Designing a minibinder for a Dreissena polymorpha zinc-binding loop

The target is the zinc-binding loop region of a homing endonuclease domain-containing protein from Dreissena polymorpha.

Target sequence: MEGKHDFWVQLQERLVEQCFKSPDSDCLVWTGCTTNGNRPYYGRIWVKMPSDDKGRSYLAHRVAVMCHLRVALGRNDLVSHLCGHSLCVNACHLTIEPLSTNIDRRTC

Starting binder sequence: QSVDLMIPVERDGRPFVFALRRIKSKKGDRARLFRWDERTGDAEIREVPAGPSEEANLRLLLDFANQ

The two are predicted to dock like this:
Amino acid sequence: MEGKHDFWVQLQERLVEQCFKSPDSDCLVWTGCTTNGNRPYYGRIWVKMPSDDKGRSYLAHRVAVMCHLRVALGRNDLVSHLCGHSLCVNACHLTIEPLSTNIDRRTC
Amino acid sequence: QSVDLMIPVERDGRPFVFALRRIKSKKGDRARLFRWDERTGDAEIREVPAGPSEEANLRLLLDFANQ
Repeated sequence: MEGKHDFWVQLQERLVEQCFKSPDSDCLVWTGCTTNGNRPYYGRIWVKMPSDDKGRSYLAHRVAVMCHLRVALGRNDLVSHLCGHSLCVNACHLTIEPLSTNIDRRTC
Repeated sequence: QSVDLMIPVERDGRPFVFALRRIKSKKGDRARLFRWDERTGDAEIREVPAGPSEEANLRLLLDFANQ
């Protein structure tokens, strides 16, 4: 550690430490804990946000975007994979969009 | 790099990566095994007790890869 106390920099370092670089792409593949149940699997990482008094489990790709932008995401901010690889946490392969609108919410 | 062993494999013209990560645990080390489909991003994940040596862990990974 370079002695930095920046929360986002330290969190990014924790995130990357749990990944390997795909040999055939720029994907950064998560190897830590994952969601249970049916595929696709998503990475999960325990984070205590500065605004919270206790930590909780977050989706790793959401954390990747938060570290990249240096902001916390709201509940209405959905992070999707442009690369189609659910375990990828390369922020350049991720996009933020609002939760589904009327068109997408027809299934709700 | 988070994995201890990694084997790229081609099957039926499709690239896969099989990988093993050793996870420390209070009840003994675990081996987390991955089968990663490079084309689709589909993954299979399994955890087993880690082998006592690098050779044993390579055997675990190869056995996983052959399933």

All structures and binding effects here are computed, not measured, and may be mistaken.

Is the binder mutation R32T predicted to improve binding, or is it a liability?

Result: It's a predicted liability. On the binder's third strand, R32 hydrogen bonds to the backbone of target T31 and G32. The mutant has no reliable docked position, probably because threonine is too short to reach that loop.

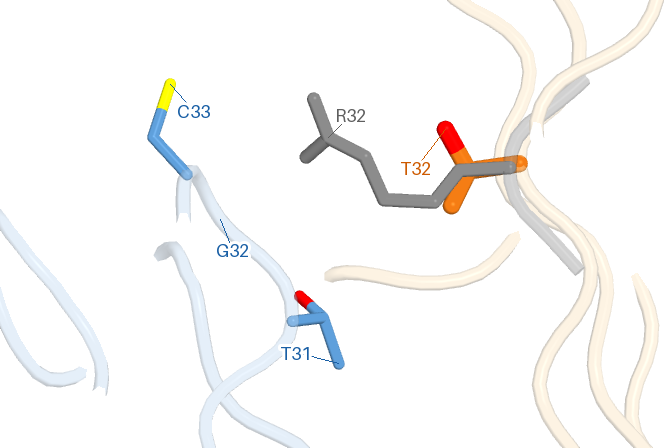
R32T near target T31, G32 and C33, with the old side chain gray, the new one orange and target residues blue. Dashes in these pictures mark polar contacts in a single prediction; a bond that most other predictions lack is treated as absent in the text.

What's the call on W36N with I45Y: keep, cut, or indifferent?

Result: Cut; predicted binding worsens. Binder W36 rests against target V29, H85 and L87, while I45, on the fourth strand, meets target Y41. Asparagine gives up a broad aromatic surface and tyrosine adds bulk. Either could explain why the mutant's placement becomes uncertain.

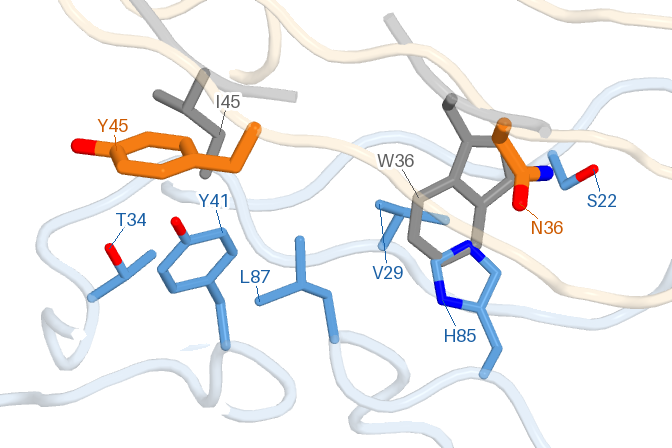
W36N and I45Y with target V29, Y41, H85 and L87.

If we swap in P15A, does the modelled binder hold the target any differently?

Result: Not really; the predicted hold is about the same. Proline and alanine both just graze target D24 from the second strand. Binder D42 stops packing against target R39 at no apparent cost. The starting sequence remains the working design.

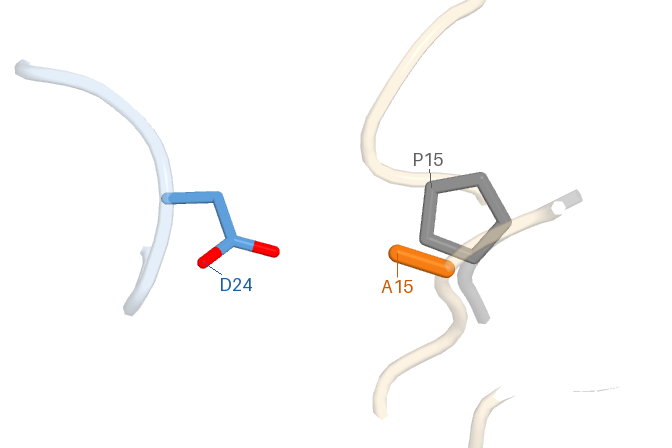
P15A beside target D24.

Is the mutant with M6L, P15R, R21Q and E44K a poorer predicted binder than the working design?

Result: Yes, a poorer one, with no dependable pose. Binder M6 lies against target F20, P15 skims target D24, and R21 hydrogen bonds to target Q18 and T31. Binder E44 forms a salt bridge with target R39, which lysine would repel. That reversal and the shorter, uncharged Q21 are plausible causes, but neither is tested alone.

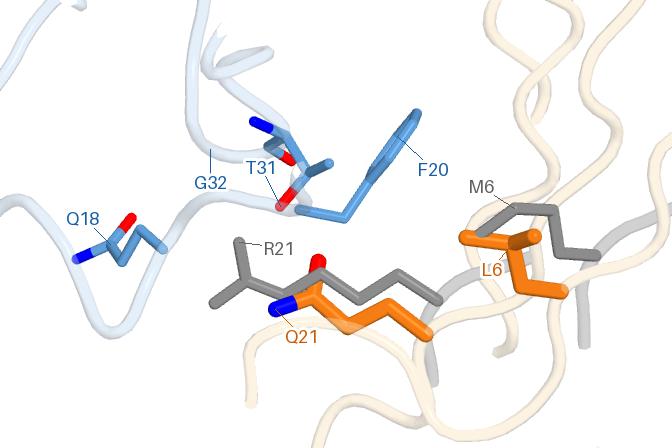
R21Q and M6L with target Q18, F20 and T31.

Do R32L and A43V together help predicted binding, or are they a liability?

Result: They're a predicted liability, and the docking is unresolved. Leucine has no side-chain donor to replace the bonds from binder R32 to the target backbone. Binder A43 bonds to target R39 through its own backbone, which valine could in principle still do. Suspicion falls on losing R32, though A43V may contribute.

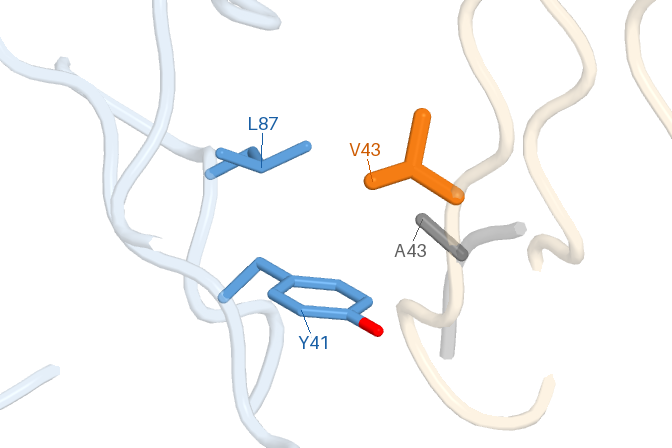
A43V near target Y41 and L87.

Keep, cut, or indifferent: what about S2V with I45Y?

Result: Cut; binding is predicted to weaken, and no trustworthy pose emerges. Near the binder's N-terminus, S2 hydrogen bonds to target T31 and the backbone of C19, and valine lacks its hydroxyl. I45Y again enlarges the side chain facing target Y41, so the blame cannot be divided.

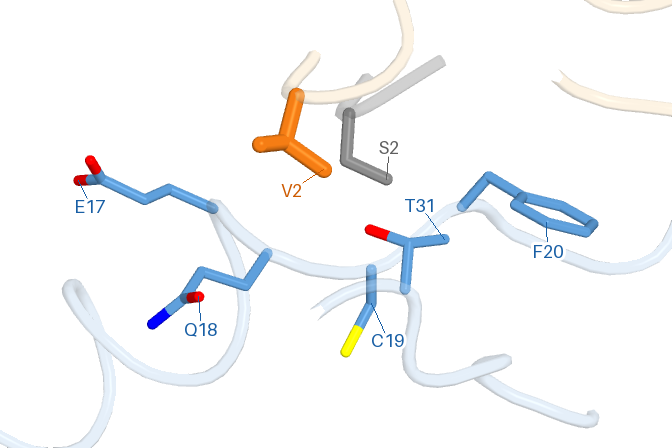
S2V among target Q18, C19 and T31.

With M6K, R32E, F34N and E38Y, does the predicted hold on the target change?

Result: Yes, it loses hold in the prediction, and its position is unclear. Binder M6 and F34 cover target F20 and T31, and both become polar. Glutamate cannot donate the hydrogen bonds of binder R32, and tyrosine replaces loop residue E38, which bonds to target S22. Any of these could matter.

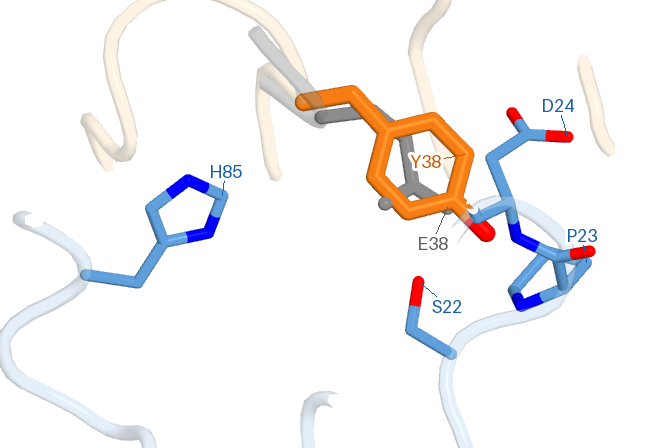
E38Y, with the mutant overlaid on the earlier design's pose, near target S22, P23, D24 and H85.

Do S2E, R35I, D42E and E44P make a poorer predicted binder than the working design?

Result: Yes, a poorer one, without a settled pose. R35I removes a positive charge near target R39, which might help. However, E44P removes a salt bridge to that arginine and may distort the fourth strand, while D42E lengthens another of its acidic partners. S2E may also crowd target C19 and T31.

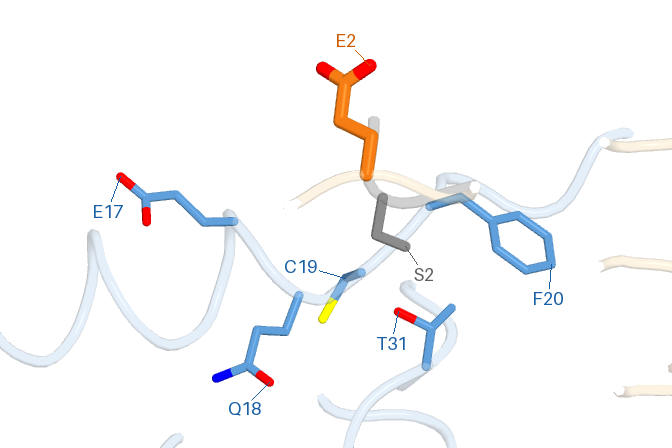
S2E among target Q18, C19 and T31.

Is A19V with R21K a predicted improvement, or a liability?

Result: It improves predicted binding, and this mutant becomes the working design. On the second strand, binder A19 has no lasting contact, but valine reaches target F20. Lysine keeps arginine's hydrogen bonds to target Q18 and T31, apart from the one to the T31 backbone. Binder W36 also gains contact with target F20 and S22, and binder S2 shifts its backbone partner from target C19 to E17. Better burial of F20 may explain the gain, though the mutations are not separated.

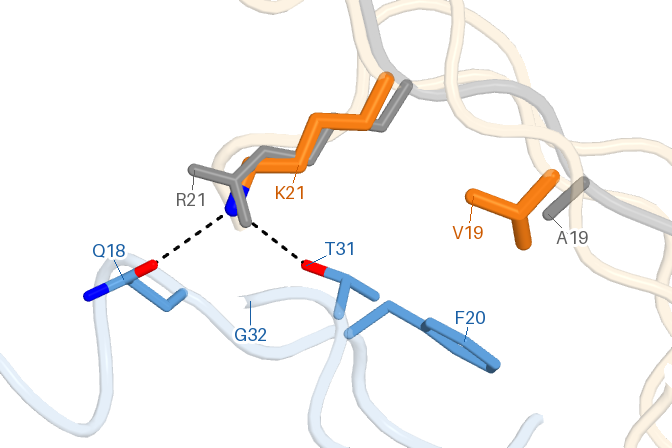
R21K and A19V with target Q18, F20 and T31.

What's the call on K21W, T40Y, D42T and I45E: keep, cut, or indifferent?

Result: Cut; predicted binding is far worse, with no credible pose. A rigid ring replaces binder K21, the flexible partner of target Q18 and T31. D42T removes a salt bridge to target R39, I45E puts charge against target Y41, and T40Y adds bulk where the binder backbone bonds to target H85. The damage may be cumulative.

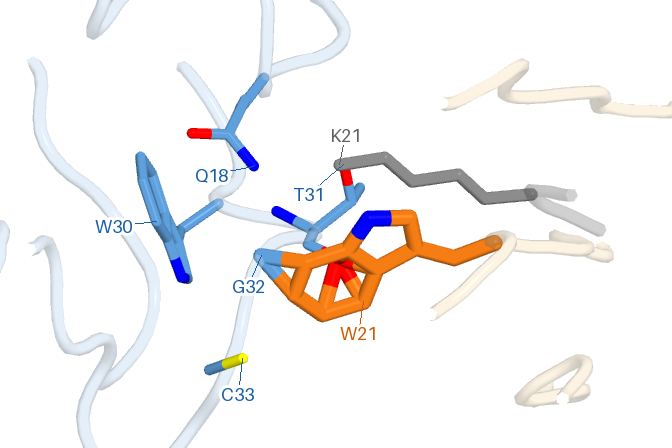
K21W near target Q18, W30 and T31.

If we swap in E38S and R39E on the binder, is its hold expected to differ?

Result: Not really; it is predicted to stay much as before, so neither is kept. Serine hydrogen bonds to target D24 and removes a like-charge pairing with it, but loses the bonds from binder E38 to target S22, H85 and the D24 backbone. These effects may cancel. Binder position 39 only brushes target H85 with either charge.

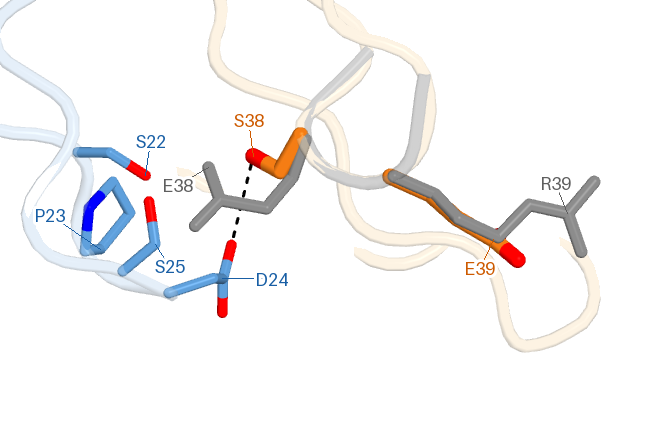
E38S and R39E near target S22, P23 and D24.

Is the W36Y mutant a poorer predicted binder than the working design?

Result: No, it is predicted to bind better and becomes the working design. Binder W36 packs against target F20, S22, V29 and H85. Tyrosine still covers F20 and V29 and now hydrogen bonds to H85. A ring with a polar tip seems to suit this partly hydrophobic patch, even though binder Q1 and E38 lose some contacts.

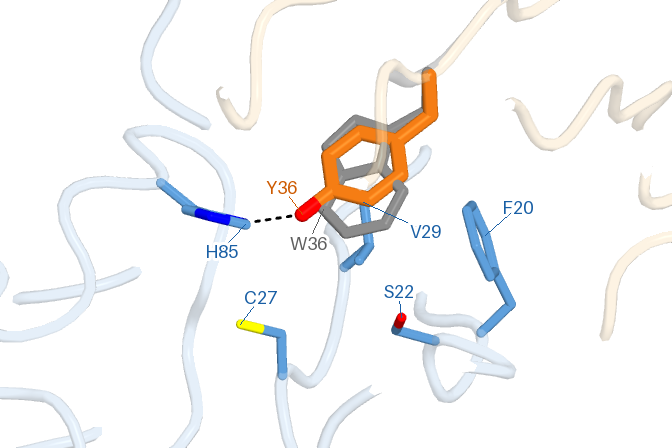
W36Y among target F20, S22, V29 and H85.

Does A65I improve predicted binding, or is it a liability?

Result: Neither; it's neutral in the prediction and is left out. This position in the binder's helix has no steady contact with either residue. Binder S2 regains contacts with target Q18 and C19, without evident benefit.

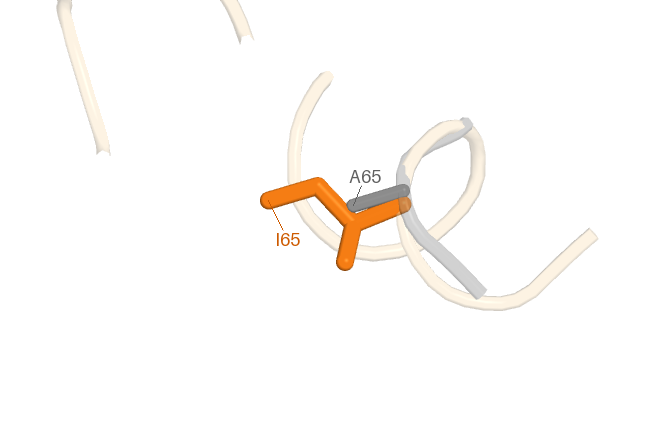
A65I, with no target residue near enough to draw.

Keep, cut, or indifferent: where do L5F and D29L fall?

Result: Indifferent; predicted binding is flat, and the working design stands. Neither the first-strand position 5 nor the loop position 29 of the binder engages the target, before or after. Binder V3 loses its contact with target T31 with little effect.

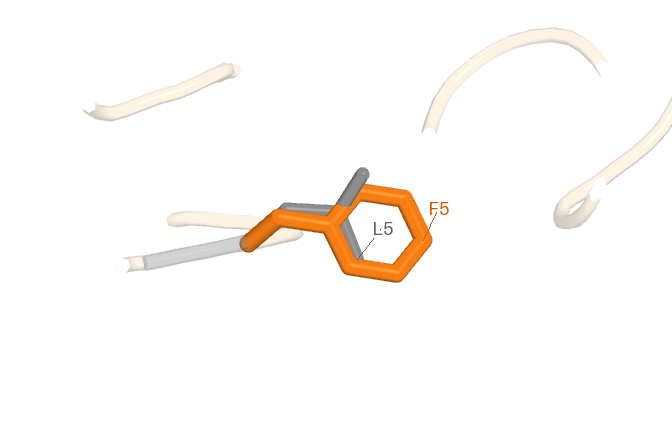
L5F, with no target residue close enough to show.

Does swapping in V17A change the modelled hold on the target?

Result: Not really; the prediction is about the same, so it is not adopted here. Alanine touches target F20 and P23 as valine does, suggesting that a methyl group suffices. Binder P15 and E38 pick up packing against target D24 and P23, respectively.

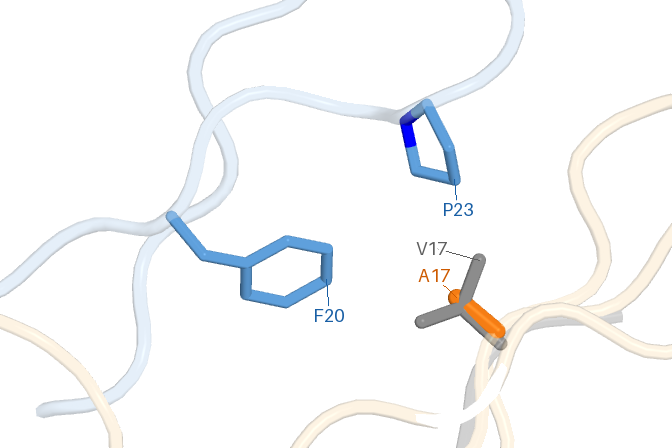
V17A against target F20 and P23.

Is the mutant with M6L, V17A, F34I and T40S a poorer predicted binder than the working design?

Result: No, it is a better predicted binder, and all four carry forward. Leucine extends the contact of binder position 6 from target F20 to P23, and binder P8 and P15 settle against target P23 and D24. Binder A17 still meets F20 and P23, I34 takes over the packing on target T31, and S40, like threonine, just skirts target G84 and H85. V17A is neutral alone, so the gain probably involves the others, perhaps through a snugger fit around P23.

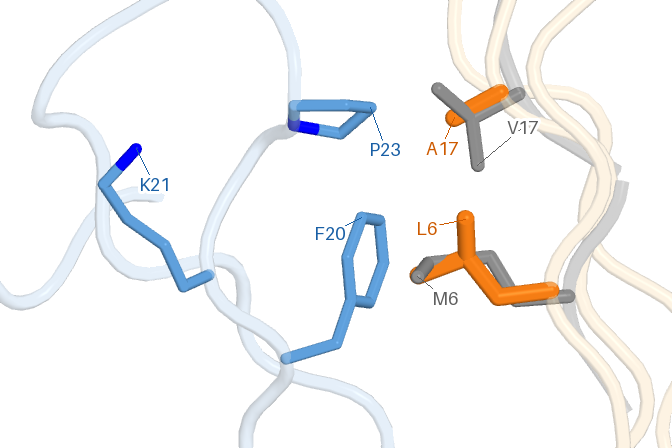
V17A and M6L with target F20, K21 and P23.

Do R11I and R59Q improve predicted binding, or are they a liability?

Result: They improve it in the prediction, and both are kept. They remove positive charges from the binder's first strand and helix, but neither position makes steady contact before or after. The contacts do not explain this gain.

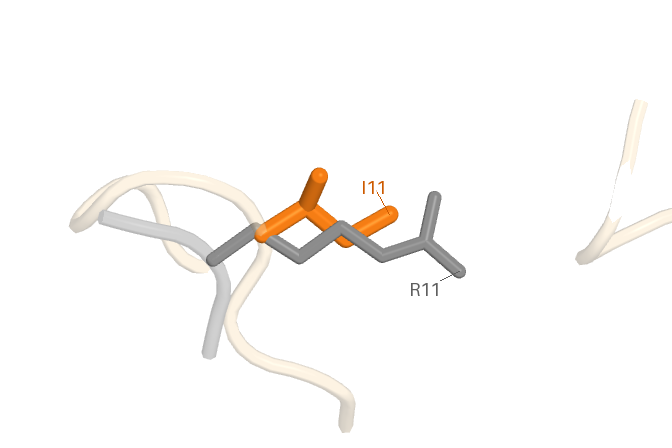
R11I, with no target residue within drawing range.

This mutant is the best design overall, with a confidently modelled interface and far better predicted binding than the start. It carries M6L, R11I, V17A, A19V, R21K, F34I, W36Y, T40S and R59Q.

Final binder sequence: QSVDLLIPVEIDGRPFAFVLKRIKSKKGDRARLIRYDERSGDAEIREVPAGPSEEANLQLLLDFANQ

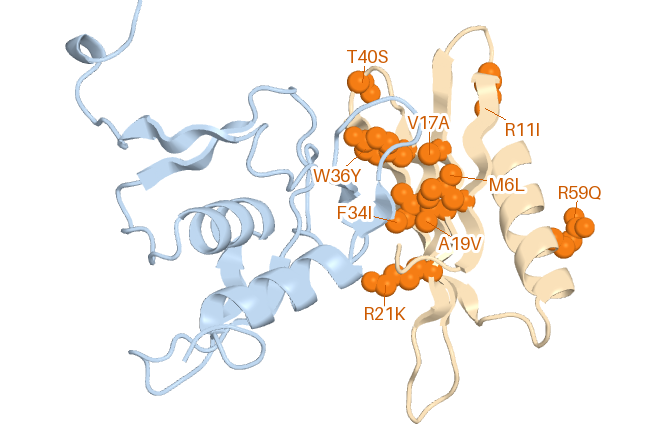
The final complex, with the target pale blue, the binder pale orange and side chains that differ from the start as orange spheres.

The predictions favor a hydrophobic surface around target F20 and P23, built from small to medium side chains at binder V3, L6, P8, A17 and V19. At binder position 36 they favor tyrosine, which covers target F20 and V29 while hydrogen bonding to H85.

Around target Q18, T31 and G32, they favor long, positively charged hydrogen-bond donors at binder positions 21 and 32, with nonpolar I34 against T31. Binder S2 adds hydrogen bonds to the backbone of target E17 and C19. Binder E38 bonds to target S22, although serine appears tolerable there.

The predictions argue against replacing binder R32 with a shorter side chain. More tentatively, since these changes come only in combinations, they disfavor glutamine or tryptophan at 21, asparagine at 34 or 36, lysine at 6, and valine or glutamate at 2. Mutants altering binder positions 42 to 45 also fare worse, although that strand is not among the final design's main contacts.